Replacements in an antibody Fv against a Treponema XRE-family regulator

The target is a Treponema transcriptional regulator containing an XRE-family helix-turn-helix domain.

Target sequence: MEETMGDRIARLMKAKNLSQKEFAQAIESTEASVSRYLSNAREPGAKVLVKIANVLGVTVDEIVGKEDESDFSAEFPRIKLLLARNSKIITNEQKKEIINALLTDSTEDSGETF

Starting Fv, numbered sequentially along each chain: VH: QVQLQQSGPRLVRPSQTLSLTCAISGDSVSNSKVPWSWIRQSPSRGLEWLGRTYWNKKWINDYAVSVKSRITVNPDTSRNQFTLQLNSVTPEDTALYYCARTANYRGAFDIWGQGTLVTVSS VL: QSALTQPASVSGSPGQSITISCTGTSSEMANDDGVSWYQQHPDKAPKVLLYEVSKRASGVSSRFSGSKSGNTASLTISGLQAEDQADYHCSSEGTKDPAVFGGGTKLTVL

Structure prediction before any mutation:
């Protein structure tokens, strides 16, 4: 029922007519890593995720999707508002840091003590 | 809080099967974004990843090349646990065995069991 | 089958910085985001310090930092403290096995 990140990547690869081998080469990775991303054994890190988005011609947001919507639903409107209010003054460097934080730290920090 | 509790015999005879169980509390063995692994540690070989099981529309197992012919990792959803079976053991399989959870977005082992020292000896 | 190469031991004095290296083959170090570091005190399970090369796990001091260049990753511990005395393990996502560990490094704080 719910589409995973791996499912979204696979669907977008199919739309671009890319094999796993071609995709691995395009994102400067290995077929083993791609297979793990598609099977949800491993999520791509922020650097790889940017490469995936570029090769597939989509935004990082389109790849990440709504996987944690229930844990985030109360805060999402506030974050959208903050970003909209500051959209003209946020630097490209700050945008990259925000995206990196969302993909690497924000969900892991919410309930973990390690 | 997620915790992993290990159980199983601590002495196994050569040629027999080593069997260990890892019970999970605070998370589900069928959590689709979390592989569940077995890792062992010995003075001569250090830490060694042995294998894992995880749910992605079906149960998927990955095993280390070095033990692939002898290992089985099985989930048990009714008891919320997963097991290790290592067949045809030798004294080289003597080690401290850990179960571990892989962090959802990180690829690192963020939660470990307490460890079970298994001796393979006659 | 093979382990990543780490120095067997390193030592430092309180307040100093030390660096532990972790080197593998291109196959073992194939994923640029695949390196993790673990701290292990005697008779304890390993505890994750860093993941994805340089990201600190929750609650880990900023004294711990990591980097990777080619097939070599490094863990740097600054401002050494007595409680940093422990074993340190690296791991990397390889093309064959999804986790390959190093042989471990014993850190002594003098």
């Amino acid at each position: 029922m719910e589409e995973t990140m791996g499912d979204r990547i696979a669907r977008l690869m199919k739309a671009k007519n890319l094999s796993q081998k071609e995709f691995a080469q395009a994102i400067e990775s290995t077929e083993a890593s791609v297979s793990r991303y598609l099977s949800n054994a491993r999520e791509p890190g922020a650097k790889v995720l940017v490469k995936i988005a570029n090769v597939l011609g989509v935004t990082v947001d389109e790849i990440v999707g709504k996987e944690d919507e229930s844990d985030f639903s109360a805060e999402f409107p506030r974050i959208k508002l903050l970003l909209a209010r500051n959209s003209k003054i946020i630097t490209n460097e700050q945008k990259k840091e925000i995206i990196n934080a969302l993909l690497t730290d924000s969900t892991e920090d919410s309930g973990e003590t390690f | 809080q997620v915790q992993l509790q290990q159980s199983g015999p601590r002495l196994v005879r050569p040629s027999q099967t080593l069997s260990l169980t890892c019970a999970i509390s605070g998370d589900s063995v069928s959590n689709s974004k979390v592989p569940w692994s077995w890792i062992r540690q010995s003075p001569s070989r250090g830490l060694e990843w042995l294998g894992r099981t995880y749910w992605n529309k079906k149960w998927i197992n990955d095993y280390a090349v070095s033990v692939k012919s002898r290992i089985t990792v099985n989930p048990d959803t009714s008891r919320n646990q997963f097991t290790l079976q290592l067949n045809s053991v030798t004294p080289e399989d003597t080690a401290l065995y850990y179960c571990a959870r892989t962090a959802n977005y990180r690829g690192a082992f963020d939660i470990w069991g307490q460890g079970t020292l298994v001796t393979v000896s006659s | 089958q093979s382990a990543l190469t780490q120095p067997a031991s390193v030592s430092g004095s309180p307040g100093q910085s030390i660096t532990i290296s972790c080197t593998g083959t291109s196959s073992e170090m194939a994923n640029d985001d695949g390196v993790s570091w673990y701290q292990q005190h005697p008779d304890k399970a390993p505890k994750v310090l860093l993941y994805e090369v340089s990201k600190r796990a929750s609650g880990v001091s900023s004294r711990f930092s990591g980097s990777k260049s080619g097939n070599t990753a490094s863990l740097t511990i600054s401002g050494l403290q007595a409680e940093d005395q422990a074993d340190y393990h690296c791991s990397s996502e390889g093309t064959k096995d999804p986790a390959v560990f190093g042989g471990g490094t014993k850190l002594t704080v003098l």

All structures and effects on binding here are computed predictions, not measurements.

Trial 1. With arginine in place of VL Gly94, predicted binding falls. The glycine backbone hydrogen-bonds to target Arg36, whereas the variant cannot be placed reliably. A bulky, positive side chain probably sits poorly near that arginine. The starting design remains the baseline.

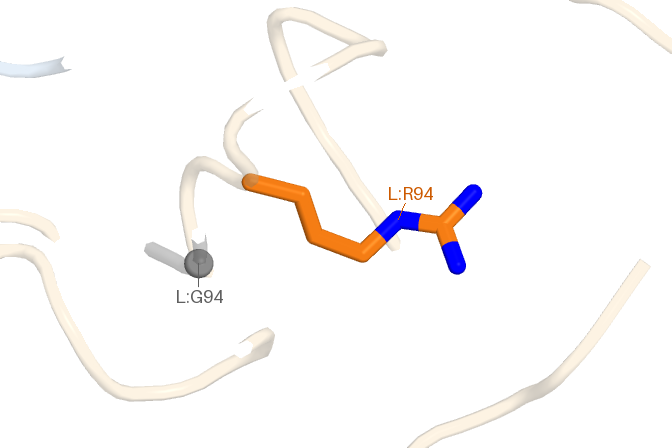
Arginine (orange) in place of VL Gly94 (gray), with no target residue, blue elsewhere, near enough to draw. These views use one predicted model apiece and draw its polar contacts as dashes; the description keeps to bonds found in a majority of the models.

Trial 2. The predicted effect of glutamate in place of VL Asp33 is strongly favorable. The backbone hydrogen bond to target Arg42 persists, and the longer side chain also reaches target Gly45 and Val48, hydrogen-bonding to the glycine's backbone. The pose shifts: VH Asn56 settles against target Asn40 and VL Thr95 against target Ala32, while VL Asn31 loses its bond to target Tyr37. This becomes the baseline.

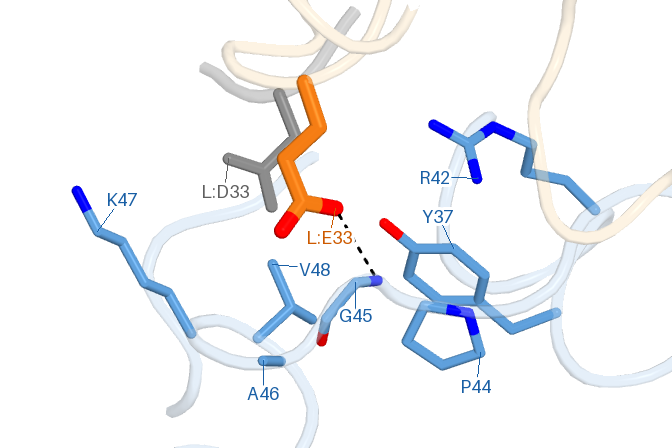
Glutamate in place of VL Asp33, near target Arg42, Gly45 and Val48.

Trial 3. Aspartate in place of VH Asn56 is expected to leave the Fv binding far less tightly. Asparagine hydrogen-bonds to target Asn40 and the backbone of target Ser39; the variant has no dependable pose. Aspartate's charge and lack of a side-chain hydrogen-bond donor are plausible causes.

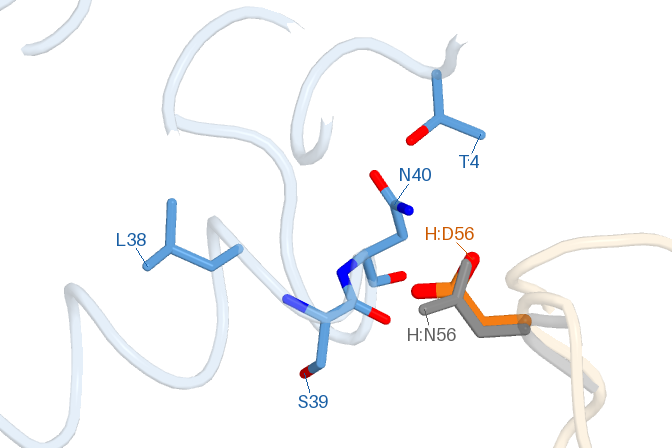
Aspartate in place of VH Asn56, overlaid on the baseline pose beside target Ser39 and Asn40.

Trial 4. Leucine in place of VH Pro35 stabilizes the modelled complex. Proline only grazes target Ala41, while leucine rests against it, probably covering its small hydrophobic side chain better. The replacement joins the baseline.

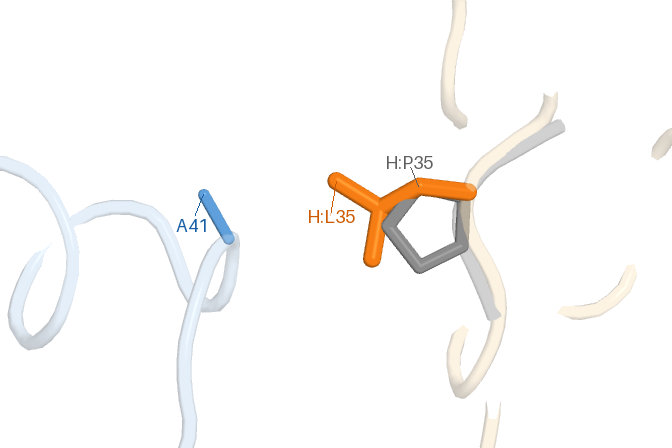
Leucine in place of VH Pro35, beside target Ala41.

Trial 5. With threonine in place of VH Tyr54, predicted binding falls sharply. Tyrosine hydrogen-bonds to target Ser39 and lies against target Ala41. Threonine keeps a hydroxyl but is presumably too short to do both jobs, and the docking becomes uncertain. Tyrosine stays.

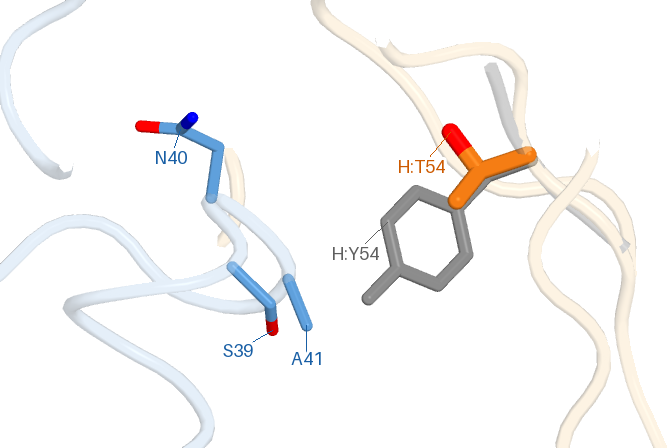
Threonine in place of VH Tyr54, overlaid on the baseline pose beside target Ser39, Asn40 and Ala41.

Trial 6. The computed effect of lysine in place of VL Gly94 is strongly detrimental. As with arginine, no convincing complex emerges. Both replacements add bulk and positive charge near target Arg36 and remove glycine's backbone freedom, so any of these could be responsible.

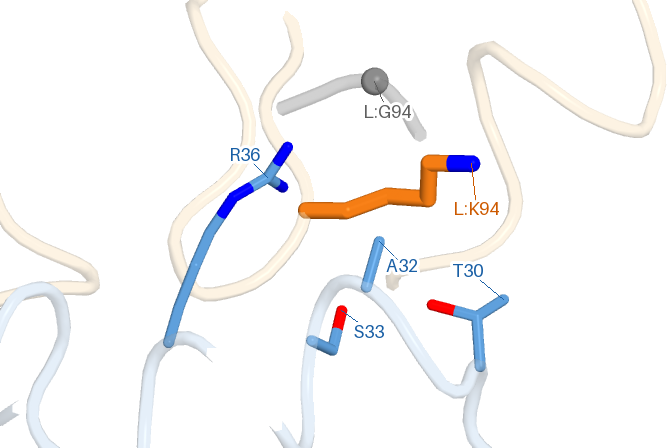
Lysine in place of VL Gly94, overlaid on the baseline pose beside target Ser33 and Arg36.

Trial 7. Leucine in place of VL Glu93 is predicted to leave the Fv bound much more loosely. Glutamate forms salt bridges with target Arg36 and Arg42. Leucine cannot pair with either charge, which may be why the variant finds no settled position.

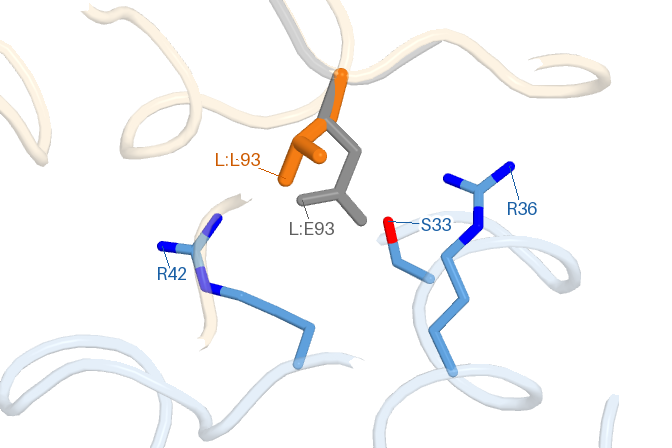
Leucine in place of VL Glu93, overlaid on the baseline pose beside target Arg36 and Arg42.

Trial 8. Tryptophan in place of VL Pro98 greatly destabilizes the modelled complex. Proline nestles against target Arg36, while the variant's placement is unclear. The large indole may not fit, or the loop may need proline's rigidity. The baseline stands.

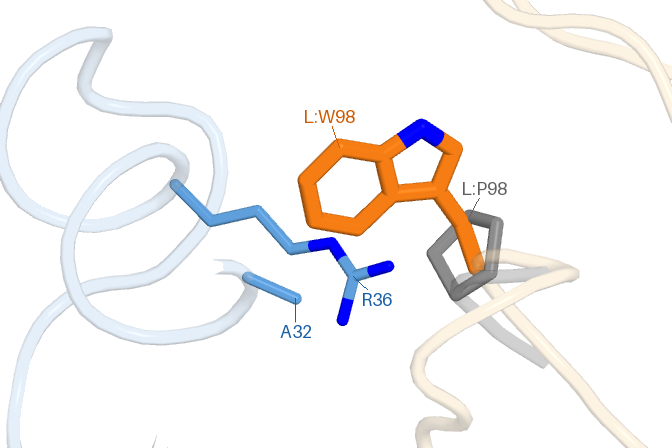
Tryptophan in place of VL Pro98, overlaid on the baseline pose beside target Ala32 and Arg36.

Trial 9. With tyrosine in place of VH Arg106, predicted binding stays about level. Either residue only brushes target Arg42. Target Asn40 trades its contacts with VH Asn56 for hydrogen bonds with VH Ser32 and VH Asn104, and the latter also meets target Glu43. These changes appear to cancel, and the baseline keeps arginine.

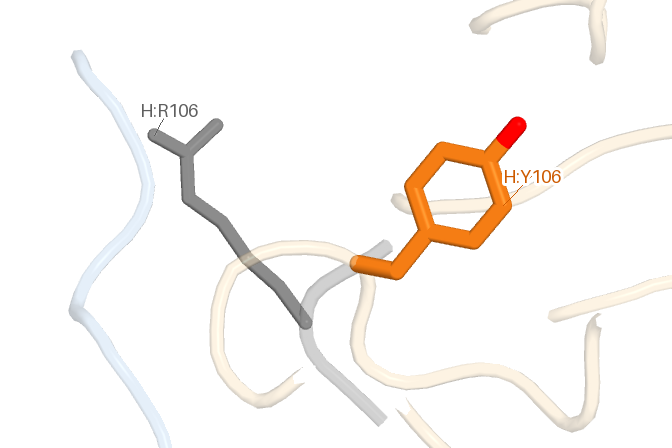
Tyrosine in place of VH Arg106, with the baseline overlaid on the new pose and no target residue near enough to draw.

Trial 10. The predicted effect of proline in place of VH Arg106 is favorable. A glancing contact with target Arg42 becomes a hydrogen bond from the proline backbone. VH Ser32 bonds to target Asn40, VH Tyr54 bonds to the backbone of target Ser39, and VH Asn104 leans on target Arg42. Meanwhile VH Asn56 loses its bond to target Asn40, and VL Glu52 its salt bridge with target Arg42. Tyrosine also removes the positive charge, without benefit, so proline's shaping of the loop is the likelier cause. This becomes the baseline.

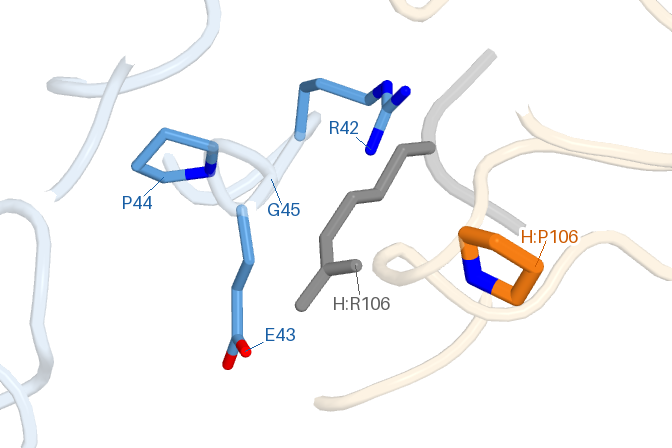
Proline in place of VH Arg106, near target Arg42, Glu43, Pro44 and Gly45.

Trial 11. Aspartate in place of VH Gly107 is expected to leave binding far weaker. Glycine scarcely meets target Arg42, whereas aspartate forms a salt bridge with it, as VL Glu52 does again. However, the pose shifts, and VH Ser32 and VH Asn104 lose hydrogen bonds to target Asn40. An attractive charge pair can apparently cost more in rearrangement than it returns.

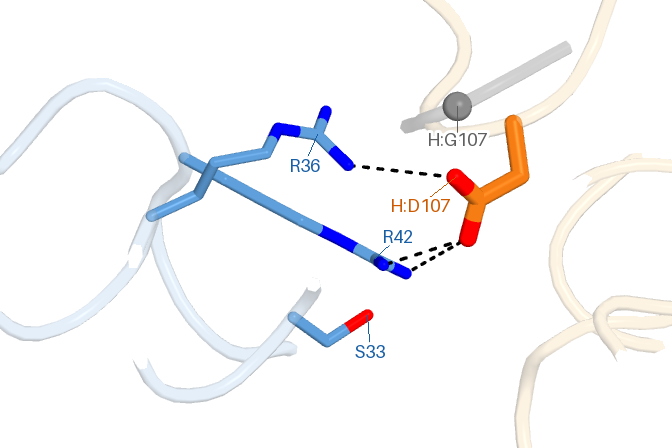
Aspartate in place of VH Gly107, near target Arg36 and Arg42, with the baseline overlaid on the new pose.

Trial 12. Methionine in place of VL Glu33 severely destabilizes the modelled complex. In the baseline, glutamate hydrogen-bonds to the backbones of target Gly45 and Val48. Methionine has similar length but yields no trustworthy pose. Together with the aspartate result, this suggests that both reach and a carboxylate matter.

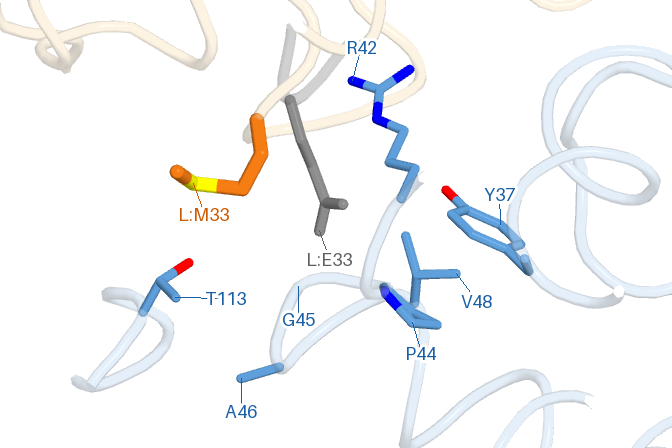
Methionine in place of VL Glu33, near target Arg42, Gly45 and Val48.

Trial 13. With proline in place of VL Asn31, predicted binding drops steeply. Asparagine only skims target Ser33, Tyr37 and Arg42, and proline makes no lasting contact. The pose shifts and VL Thr95 leaves target Thr30 and Ala32, perhaps because proline distorts its own loop. Asparagine stays.

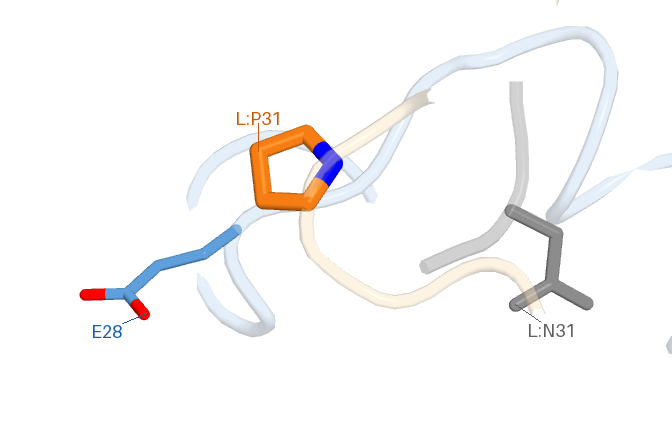
Proline in place of VL Asn31, near target Glu28, with the baseline overlaid on the new pose.

Trial 14. The computed effect of serine in place of VH Lys57 is strongly detrimental. Lysine forms a salt bridge with target Asp7, while short, neutral serine holds no consistent contact. As the pose shifts, VH Tyr54 loses its bond to the backbone of target Ser39 and VH Asn104 its packing against target Glu43, though VL Asn31 regains its bond to target Tyr37. The salt bridge seems to anchor the Fv.

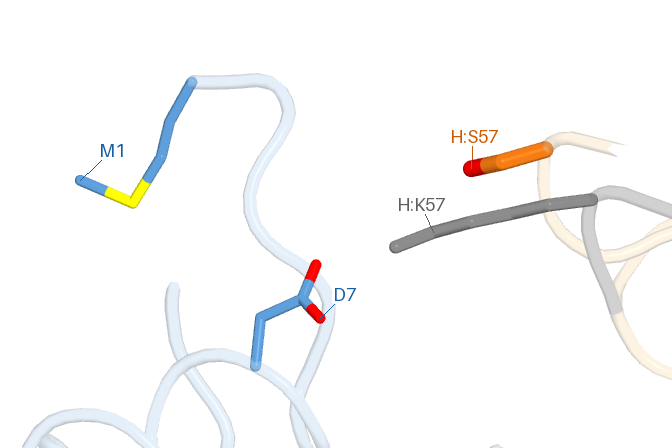
Serine in place of VH Lys57, near target Met1 and Asp7.

Trial 15. Glutamine in place of VL Gly34 is predicted to leave the Fv binding much less tightly. A faint contact with target Arg42 gives way to one with target Ser33. VL Glu93 gains a salt bridge with target Arg36, but VL Thr95 lifts off target Thr30 and Ala32. The position's own contacts do not explain the loss; added bulk may displace neighboring loops.

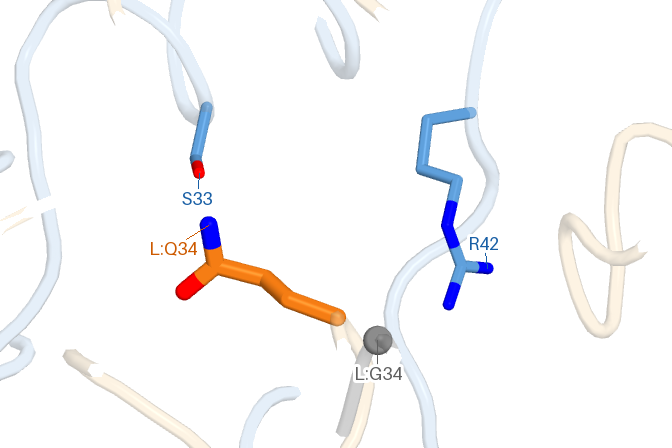
Glutamine in place of VL Gly34, near target Ser33 and Arg42.

The best design, from trial 10, carries VL Glu33, VH Leu35 and VH Pro106 and is predicted to bind far better than the start.

Final Fv: VH: QVQLQQSGPRLVRPSQTLSLTCAISGDSVSNSKVLWSWIRQSPSRGLEWLGRTYWNKKWINDYAVSVKSRITVNPDTSRNQFTLQLNSVTPEDTALYYCARTANYPGAFDIWGQGTLVTVSS VL: QSALTQPASVSGSPGQSITISCTGTSSEMANDEGVSWYQQHPDKAPKVLLYEVSKRASGVSSRFSGSKSGNTASLTISGLQAEDQADYHCSSEGTKDPAVFGGGTKLTVL

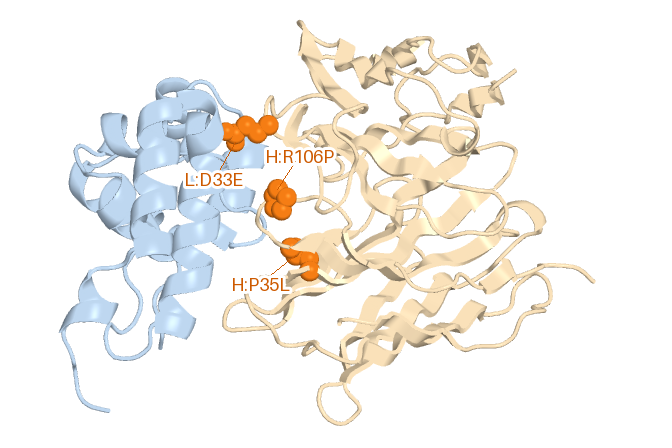
The final complex, with the target pale blue, the Fv pale orange and the replaced side chains as orange spheres.

The predictions favor an Fv that grips the target from Arg36 to Val48. In VL, they favor acidic side chains: Glu93 to pair with target Arg42, and Glu33, long enough to reach the backbone of target Gly45 and Val48. Compact VL Gly94 and VL Pro98 suit target Arg36, alongside VL Thr95, which covers target Thr30 and Ala32.

In VH, they favor hydrophobic Leu35 and aromatic Tyr54 over target Ala41, the neutral amide of Asn56 beside target Ser39, positive Lys57 opposite target Asp7, and rigid Pro106 by target Arg42.

They disfavor large side chains at VL 94 and VL 98, hydrophobic substitutes for the two glutamates, and shortening VH Tyr54 or VH Lys57. Positions with little contact also need care: aspartate at VH 107, proline at VL 31 and glutamine at VL 34 all sharply weaken predicted binding.